Mutations in an antibody Fv against NADH:ubiquinone oxidoreductase subunit AB1b

The target, subunit AB1b: MCRKIPSVGVLCRQYGDLPPLTLETIKERVMYVLKLYDKINPEKLQTSSHFMKDLGLDSLDQVEIIMAMEDEFGFEIPDAEAEKLMTPEEIVQYIADKKDVYE

The starting Fv: VH: EVQLQQSGAELVKPGASVKLSCKASGYEKDIRKAHWVKQRPGQGLEWIGLIYLAIGLTYYNEKFKTRATLTVDKSSSTAYMQLSSLTSEDSAVYYCARRLGGGGSRNAFVWGTGTTVTVSS VL: QIVLTQSPALMAASPGEKVTITCSVSSSDSDSYVHWYQQKSETSPKPWIYGTSNLASGVPIRFSGSGSGTSYSLTISSLEAEDAATYYCQQRYGTERTFGGGTKLEIK

This is the structural model for those sequences.
Amino acid sequence: MCRKIPSVGVLCRQYGDLPPLTLETIKERVMYVLKLYDKINPEKLQTSSHFMKDLGLDSLDQVEIIMAMEDEFGFEIPDAEAEKLMTPEEIVQYIADKKDVYE
Amino acid sequence: EVQLQQSGAELVKPGASVKLSCKASGYEKDIRKAHWVKQRPGQGLEWIGLIYLAIGLTYYNEKFKTRATLTVDKSSSTAYMQLSSLTSEDSAVYYCARRLGGGGSRNAFVWGTGTTVTVSS
Amino acid sequence: QIVLTQSPALMAASPGEKVTITCSVSSSDSDSYVHWYQQKSETSPKPWIYGTSNLASGVPIRFSGSGSGTSYSLTISSLEAEDAATYYCQQRYGTERTFGGGTKLEIK
């Protein structure tokens, strides 16, 4: 990941510089993306935090989060499966299952 | 229906920079994510990159990462792409595209009208 | 890097004929999908088929998509004159979106 000059207001992420997939690196990447989400207070974010009940997000926010995860991990999540992912740990487990990561 | 309105044609000299804009209109006006795609005359489509406003991340095709800069102005709901150090190979139509959150064909692109950039000496 | 190879690059067919356009992907993921776009001269591409087999809004039912793994296709069951266009397949690899080189379909 690279950081653009502060005047542009965004961080740059380069594909291919990311660590190998393990349960720990999946968790680190999921939490990193969520902490950057403009409506999430990073100090209140835990892996068990429910997006709607605990973080006050709505269903559109949940869709945006799932889309961000699709882009971070580079695959598409079908709508029926995506709508069930309401916590960071559920997202981590889903990605681990899809990528055959067990450790 | 969401419409993606792009800025007008640009005629520029080699070595210059260009900044193209893409503004959403219609009933889902907030721009949250924008892809940019290049099409040279008579040729196929080449993805340039993606800016993701909600998380503040930008992703680039390796070929463009040193010359392209993607930004969003949230107050005007406008996405921008700046391309620097232009050469004749940059003469192309540039499209913005996006996926809207919720409903419809979530995984399909809605394409903007395109901006023609002509680089000539 | 992923390469999408479309075949044929150019073809012509008569109205009423069945047309099949193929898209080969150099590497596959078990969760991969291919999307198709139609582009007519001097216009923006339009979504045509998404998620390999789903027709975009307004696409005639004579179009269909299929495939898995490294091999995908777009089929027109009975060609009509308005179907003359260039068709592109597209797939995600990581964060990048890669397009096929296109298939230009002309009417005889």

The site was an acidic, largely helical face of the target, with hydrophobic footholds at Leu36, Tyr37, Met67 and Ala68. Heavy CDR2 lay across these, while heavy Lys33, light Arg92 and light Arg97 converged on the target's Asp71. Every structure and binding effect described here was computed, not measured. Numbering runs sequentially along each chain; antibody residues are marked heavy or light, and unmarked residues belong to the target.

Candidate 1 carried light p.Arg92Ser/p.Gly94Asn in CDR3. The arginine had formed a salt bridge with Asp71 and lain against Glu70, Phe75 and Glu76; the glycine had grazed Gly74. Predicted affinity fell, and no reliable pose emerged. Serine could supply neither the charge nor the reach of arginine, though either mutation might have been responsible.

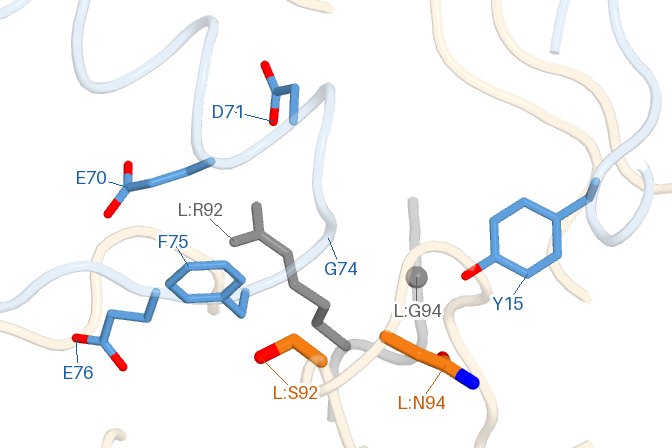
Light p.Arg92Ser/p.Gly94Asn near Glu70, Asp71 and Gly74, with old side chains gray, new ones orange and target residues blue. In every panel, a dashed line is a polar contact in that particular model; the discussion ignores those that don't recur across predictions.

Candidate 2 combined heavy p.Tyr52Arg with light p.Asp29Tyr. The tyrosine, in CDR2, had packed against Met67, Ala68 and Asp71 and hydrogen-bonded to the backbone of the first two; the aspartate had no lasting contact. Predicted affinity dropped, and the complex could not be placed with confidence. Positive charge was perhaps a poor exchange for a fitted ring, even on an acidic surface.

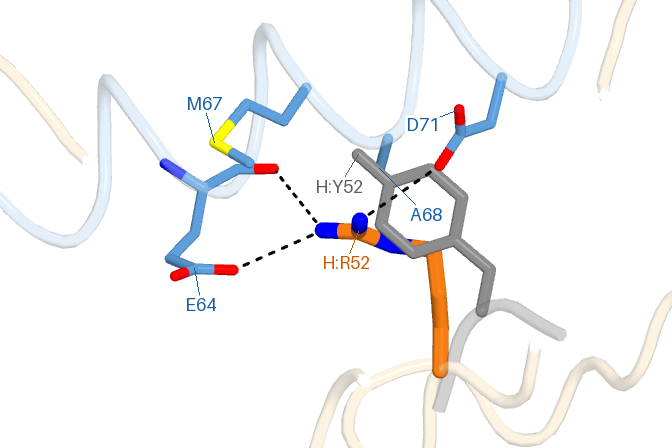
Heavy p.Tyr52Arg beside Met67, Ala68 and Asp71.

Candidate 3 introduced heavy p.Gly104Asp/p.Asn107Tyr in CDR3, where only the asparagine had touched the target, at Glu76. Predicted affinity rose, making this the running best. Neither new residue held a steady contact. Elsewhere, heavy Arg32 gained a salt bridge to Asp38 and light Tyr33 reached Pro78, while heavy Tyr52 lost its bonds to the Met67 and Ala68 backbone. The contacts offered no clear explanation.

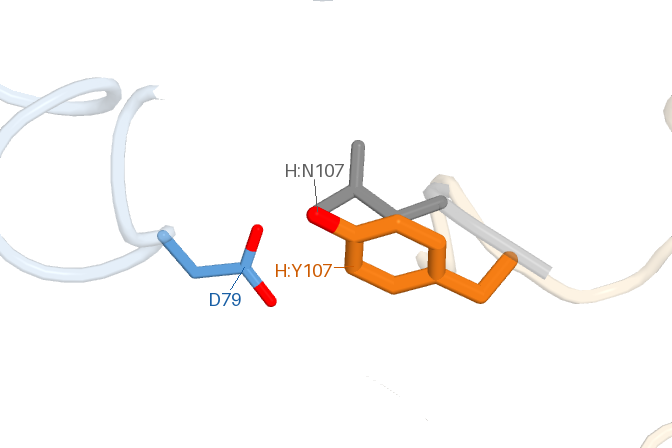
Heavy p.Asn107Tyr and Asp79, with the old binder laid onto the new pose.

Candidate 4 paired heavy p.Tyr59Asn with light p.Asp31Tyr. The tyrosine had rested on Asp71, and the CDR1 aspartate had just brushed Lys98. Predicted affinity fell steeply, leaving the pose uncertain. Shortening one side chain and removing a negative charge near lysine could each have contributed.

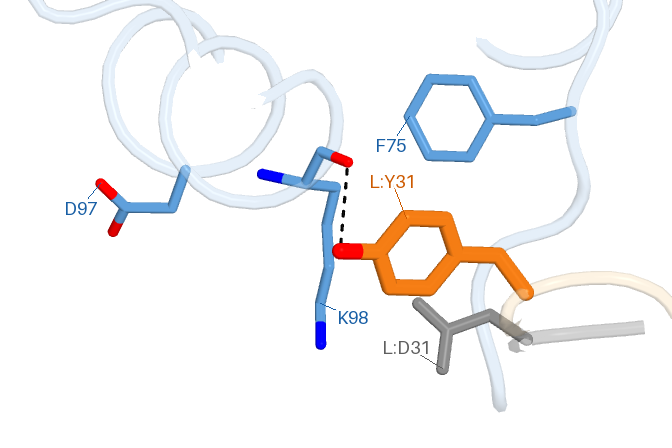
Light p.Asp31Tyr near Phe75, Asp97 and Lys98.

Candidate 5 made the single mutation light p.Gly94Tyr, at the glycine that skimmed Gly74. The result was a fall in predicted affinity, with no trustworthy pose. Together with candidate 1, this suggested that the loop had little room for a side chain here, or needed glycine's backbone freedom.

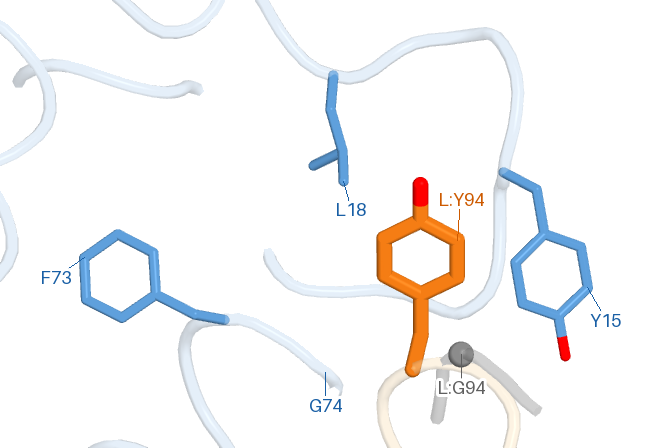
Light p.Gly94Tyr among Tyr15, Leu18, Phe73 and Gly74.

Candidate 6 joined heavy p.Gly56Leu to light p.Thr95Ile. The glycine had shared a backbone hydrogen bond with Leu11, and the threonine had lain against Tyr15. Predicted affinity rose, and both mutations were kept. The leucine only skimmed Gly9 and Val10, whereas the isoleucine retained Tyr15 and added Asp71. Heavy Tyr52 recovered its bonds to Met67 and Ala68, and heavy Arg32 switched from Asp38 to Asp61, so the benefit may have come from reseating the loops.

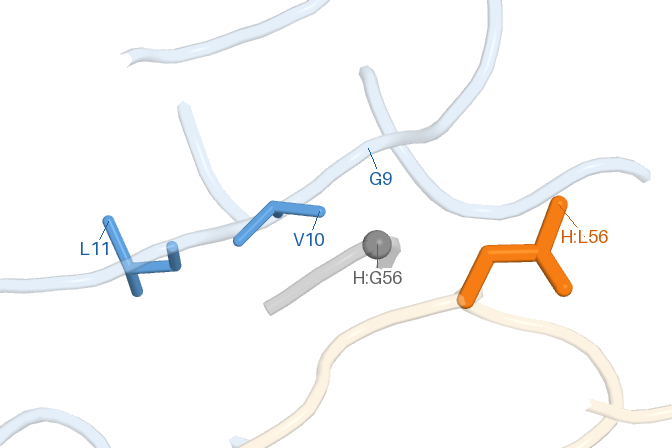
Heavy p.Gly56Leu beside Gly9, Val10 and Leu11.

Candidate 7 carried heavy p.Arg99Asp and light p.Arg92Lys. The heavy arginine had packed on Met67; the light one had paired with Asp71 and hydrogen-bonded to the Glu70 backbone. A large fall in predicted affinity followed, and the pose was unresolved. Aspartate probably faced repulsion from the acidic helix, and lysine, though still positive, lacked arginine's broad hydrogen-bonding head.

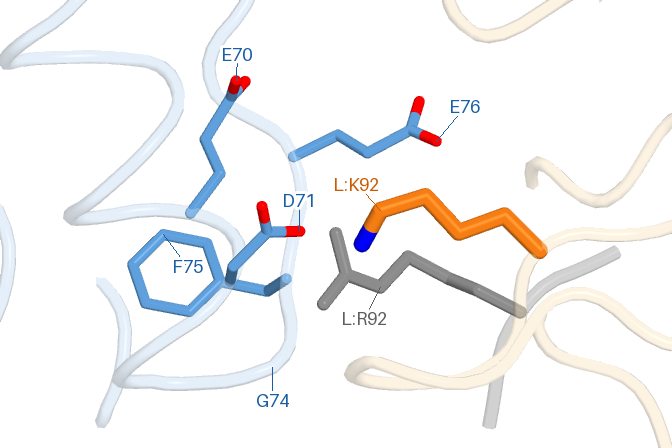
Light p.Arg92Lys near Glu70, Asp71 and Glu76.

Candidate 8 introduced heavy p.Lys29Ser/p.Leu57Tyr. The lysine had no regular partner, while the leucine had nestled against Val33 and Leu36. Predicted affinity fell sharply, without a dependable model of the complex. Tyrosine may have been too bulky for that patch, although a positive charge was also lost.

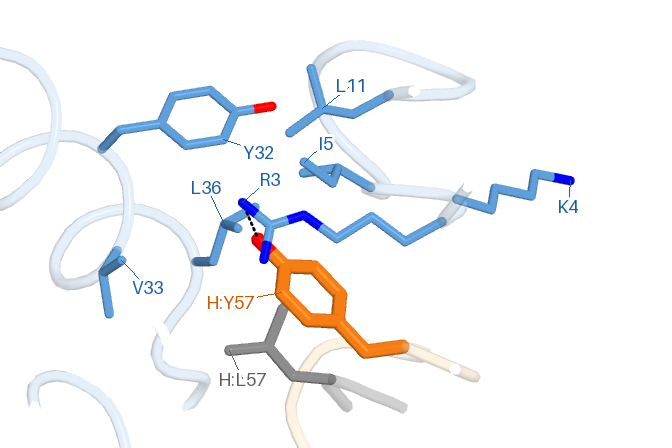
Heavy p.Leu57Tyr near Tyr32, Val33 and Leu36.

Candidate 9 combined heavy p.Gly102Glu with light p.Arg97Asn. The glycine had made no stable contact, and the arginine had formed a salt bridge with Asp71. Predicted affinity came out far lower, and no convincing pose was found. Both mutations made the antibody more negative opposite an acidic face, a plausible cause.

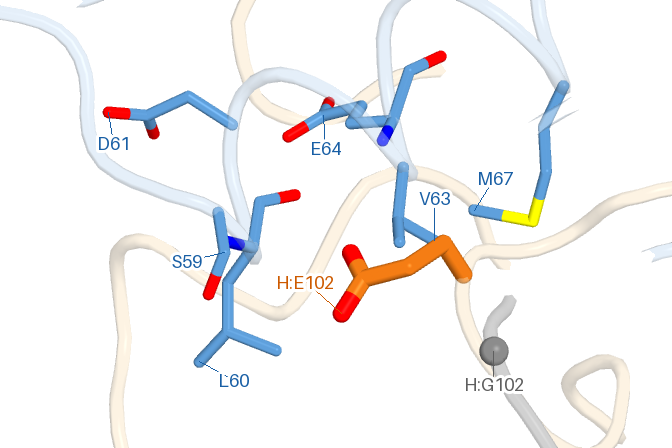
Heavy p.Gly102Glu near Asp61, Val63 and Glu64, with the variant laid onto the earlier design's pose.

Candidate 10 carried light p.Asp31Thr alone, replacing an aspartate in glancing contact with Glu76 and Lys98. Predicted affinity fell. The threonine found no steady partner, and heavy Arg32 traded Asp61 for Asp38. As in candidate 4, the aspartate's attraction to the target's nearby lysines may have mattered more than its marginal contacts implied.

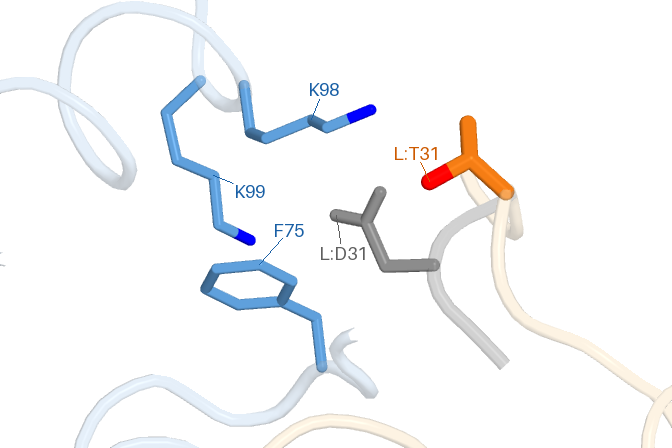
Light p.Asp31Thr near Phe75, Lys98 and Lys99.

Candidate 11 made heavy p.Asp30Glu/p.Ile55Met. The aspartate had grazed Leu60, and the isoleucine had packed against Leu36, Tyr37 and Glu64. Predicted affinity declined. The glutamate held no contact; methionine kept Leu36 and Tyr37 and exchanged Glu64 for Val33 and Ala68, while heavy Arg99 gained salt bridges to Glu70 and Asp71. These gains left the decline unexplained, unless isoleucine's stiffer, branched shape mattered.

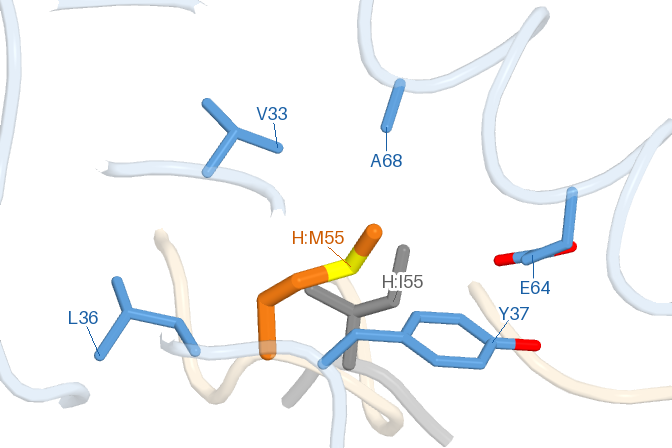
Heavy p.Ile55Met among Val33, Leu36, Tyr37 and Ala68.

Candidate 12 introduced heavy p.Tyr52Met/p.Gly101Val. The tyrosine had lain along Glu64, Met67, Ala68 and Asp71, hydrogen-bonding to the last three; the glycine had no persistent contact. Predicted affinity plunged, and the binding geometry became uncertain. Methionine lacked both ring and hydroxyl, and valine may also have constrained heavy CDR3.

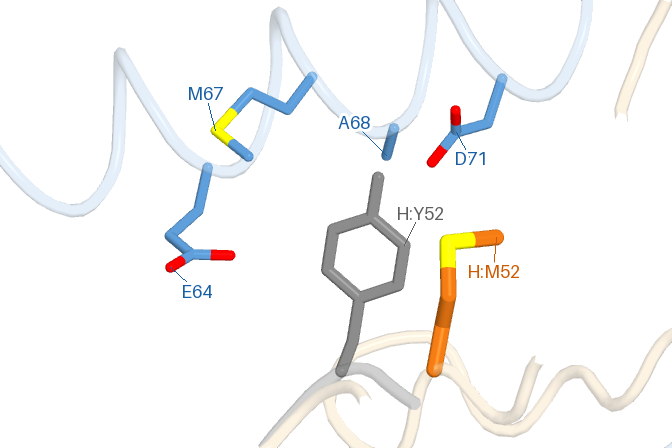
Heavy p.Tyr52Met beside Glu64, Met67, Ala68 and Asp71.

Candidate 13 changed one residue, heavy p.Ala54Asn. The alanine had touched Tyr37 and used its backbone to hydrogen-bond with Asp38 and Glu64. Predicted affinity rose, giving a new running best. Asparagine preserved those interactions and added packing and a side-chain hydrogen bond to Glu64, which the heavy Ile55 backbone now also engaged. A small amide evidently suited the neighboring carboxylate.

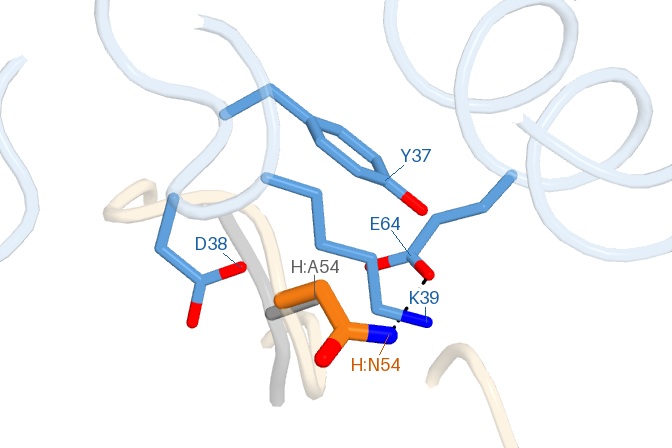
Heavy p.Ala54Asn beside Tyr37, Asp38 and Glu64.

Candidate 14 carried heavy p.Tyr52Gln/p.Ile55Leu. The tyrosine had bonded to Met67, Ala68 and Asp71, and the isoleucine had contacted Leu36, Tyr37 and Glu64. Predicted affinity fell a long way. In a shifted pose, glutamine held only Asp71 and leucine moved to Val33 and Ala68. Keeping polarity at one position and hydrophobicity at the other apparently could not replace the original shapes.

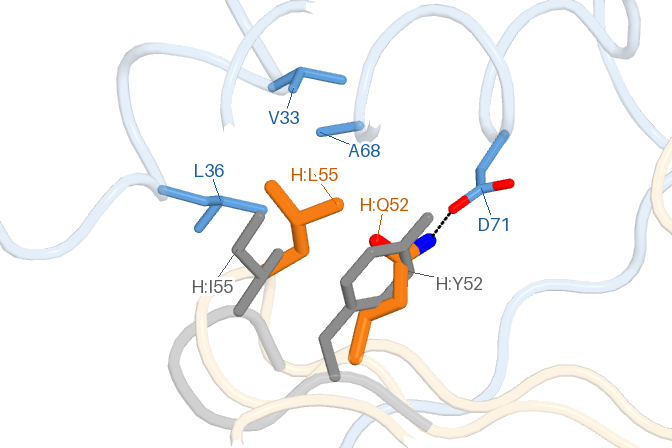
Heavy p.Tyr52Gln/p.Ile55Leu near Val33, Ala68 and Asp71, with the old binder laid onto the new pose.

Candidate 15 made heavy p.Ile31Leu/p.Leu56Gly. The isoleucine had no steady contact, while heavy Leu56 by now shared a backbone hydrogen bond with Leu36. The drop in predicted affinity was large. The pose shifted, the restored glycine bonded to Leu11 again, and its neighbors engaged Val10 and Arg13. Leucine at heavy 56 may have kept CDR2 on the helix, though the other mutation, still without contacts, could have disturbed CDR1.

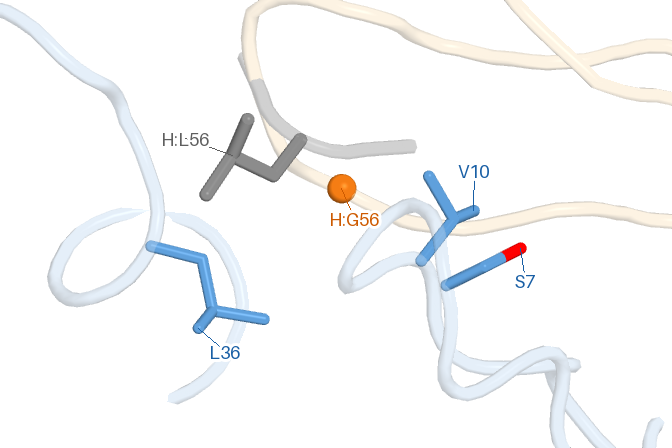
Heavy p.Leu56Gly with Ser7, Val10 and Leu36.

Candidate 16 paired heavy p.Tyr59Gln with light p.Ile95Val. The tyrosine had only skirted Asp71 and Glu72, and the isoleucine had packed on Asp71. Predicted affinity rose, and the pair was carried forward. Glutamine lay against Asp71 and hydrogen-bonded to its backbone, while valine had no steady contact. The amide perhaps reached where the shorter asparagine of candidate 4 could not, but neither was tested alone.

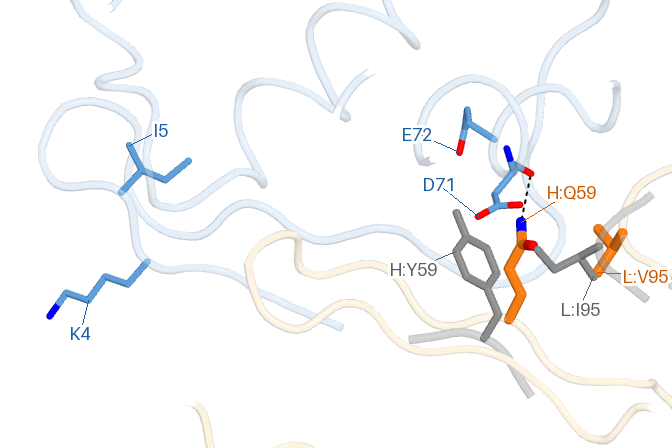
Heavy p.Tyr59Gln/light p.Ile95Val near Asp71 and Glu72.

Candidate 17 combined heavy p.Phe109Asp with light p.Ser32Asn, at positions without steady target contacts. Predicted affinity went up, and this became the running best. The aspartate stayed clear of the target, and the asparagine just brushed Gly74, Phe75 and Glu76. Heavy Leu56 gained a backbone bond to Arg3, but heavy Tyr107 lost its contacts with Glu70 and Glu76, and heavy Asp104 came close to the like-charged Asp79. The cause of the rise remained unclear.

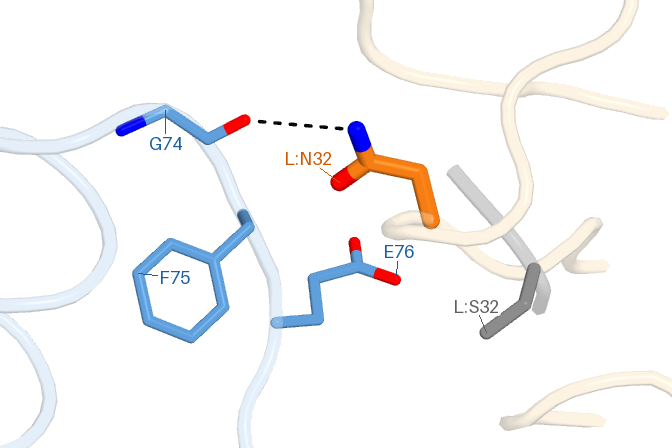
Light p.Ser32Asn beside Gly74, Phe75 and Glu76.

Candidate 17 was the best overall, with a confidently modelled interface and predicted affinity far above the start. It carried heavy p.Ala54Asn/p.Gly56Leu/p.Tyr59Gln/p.Gly104Asp/p.Asn107Tyr/p.Phe109Asp and light p.Ser32Asn/p.Thr95Val.

Its sequence: VH: EVQLQQSGAELVKPGASVKLSCKASGYEKDIRKAHWVKQRPGQGLEWIGLIYLNILLTQYNEKFKTRATLTVDKSSSTAYMQLSSLTSEDSAVYYCARRLGGGDSRYADVWGTGTTVTVSS VL: QIVLTQSPALMAASPGEKVTITCSVSSSDSDNYVHWYQQKSETSPKPWIYGTSNLASGVPIRFSGSGSGTSYSLTISSLEAEDAATYYCQQRYGVERTFGGGTKLEIK

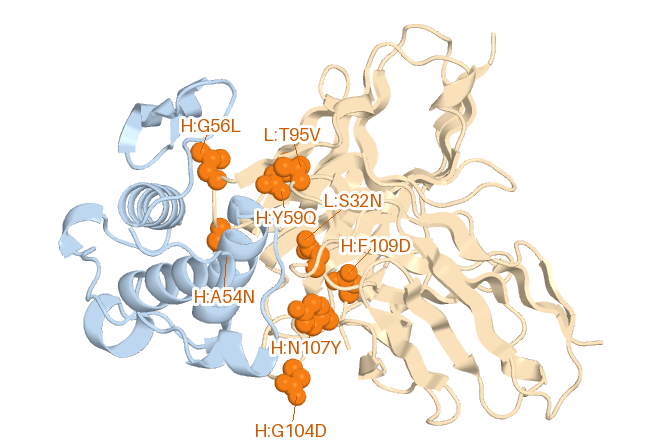
The final complex, target pale blue and binder pale orange, with side chains that differ from the start as orange spheres.

The predictions favored a binder that met the acidic helix with positive charge: heavy Lys33, light Arg92 and light Arg97 around Asp71, and heavy Arg32 at Asp61 and Glu64. They favored a closely fitted heavy CDR2, with tyrosine at 52 against Met67 and Ala68, aliphatic residues at 55 to 57 over Leu36, Tyr37 and Ala68, asparagine at 54 for Glu64, and glutamine at 59 for the Asp71 backbone. At the edge, they preferred aspartate at light 31, facing Lys98 and Lys99.

The changes to avoid were replacing heavy Tyr52 or Ile55, disturbing the arginines at Asp71, and adding bulk at light Gly94. Negative charge fared badly at heavy 99 and 102 but was tolerated at heavy 104 and 109. Only the preferences at heavy 54, light 31 and light 94 rested on single mutations; the others were inferred from paired mutations or modelled contacts.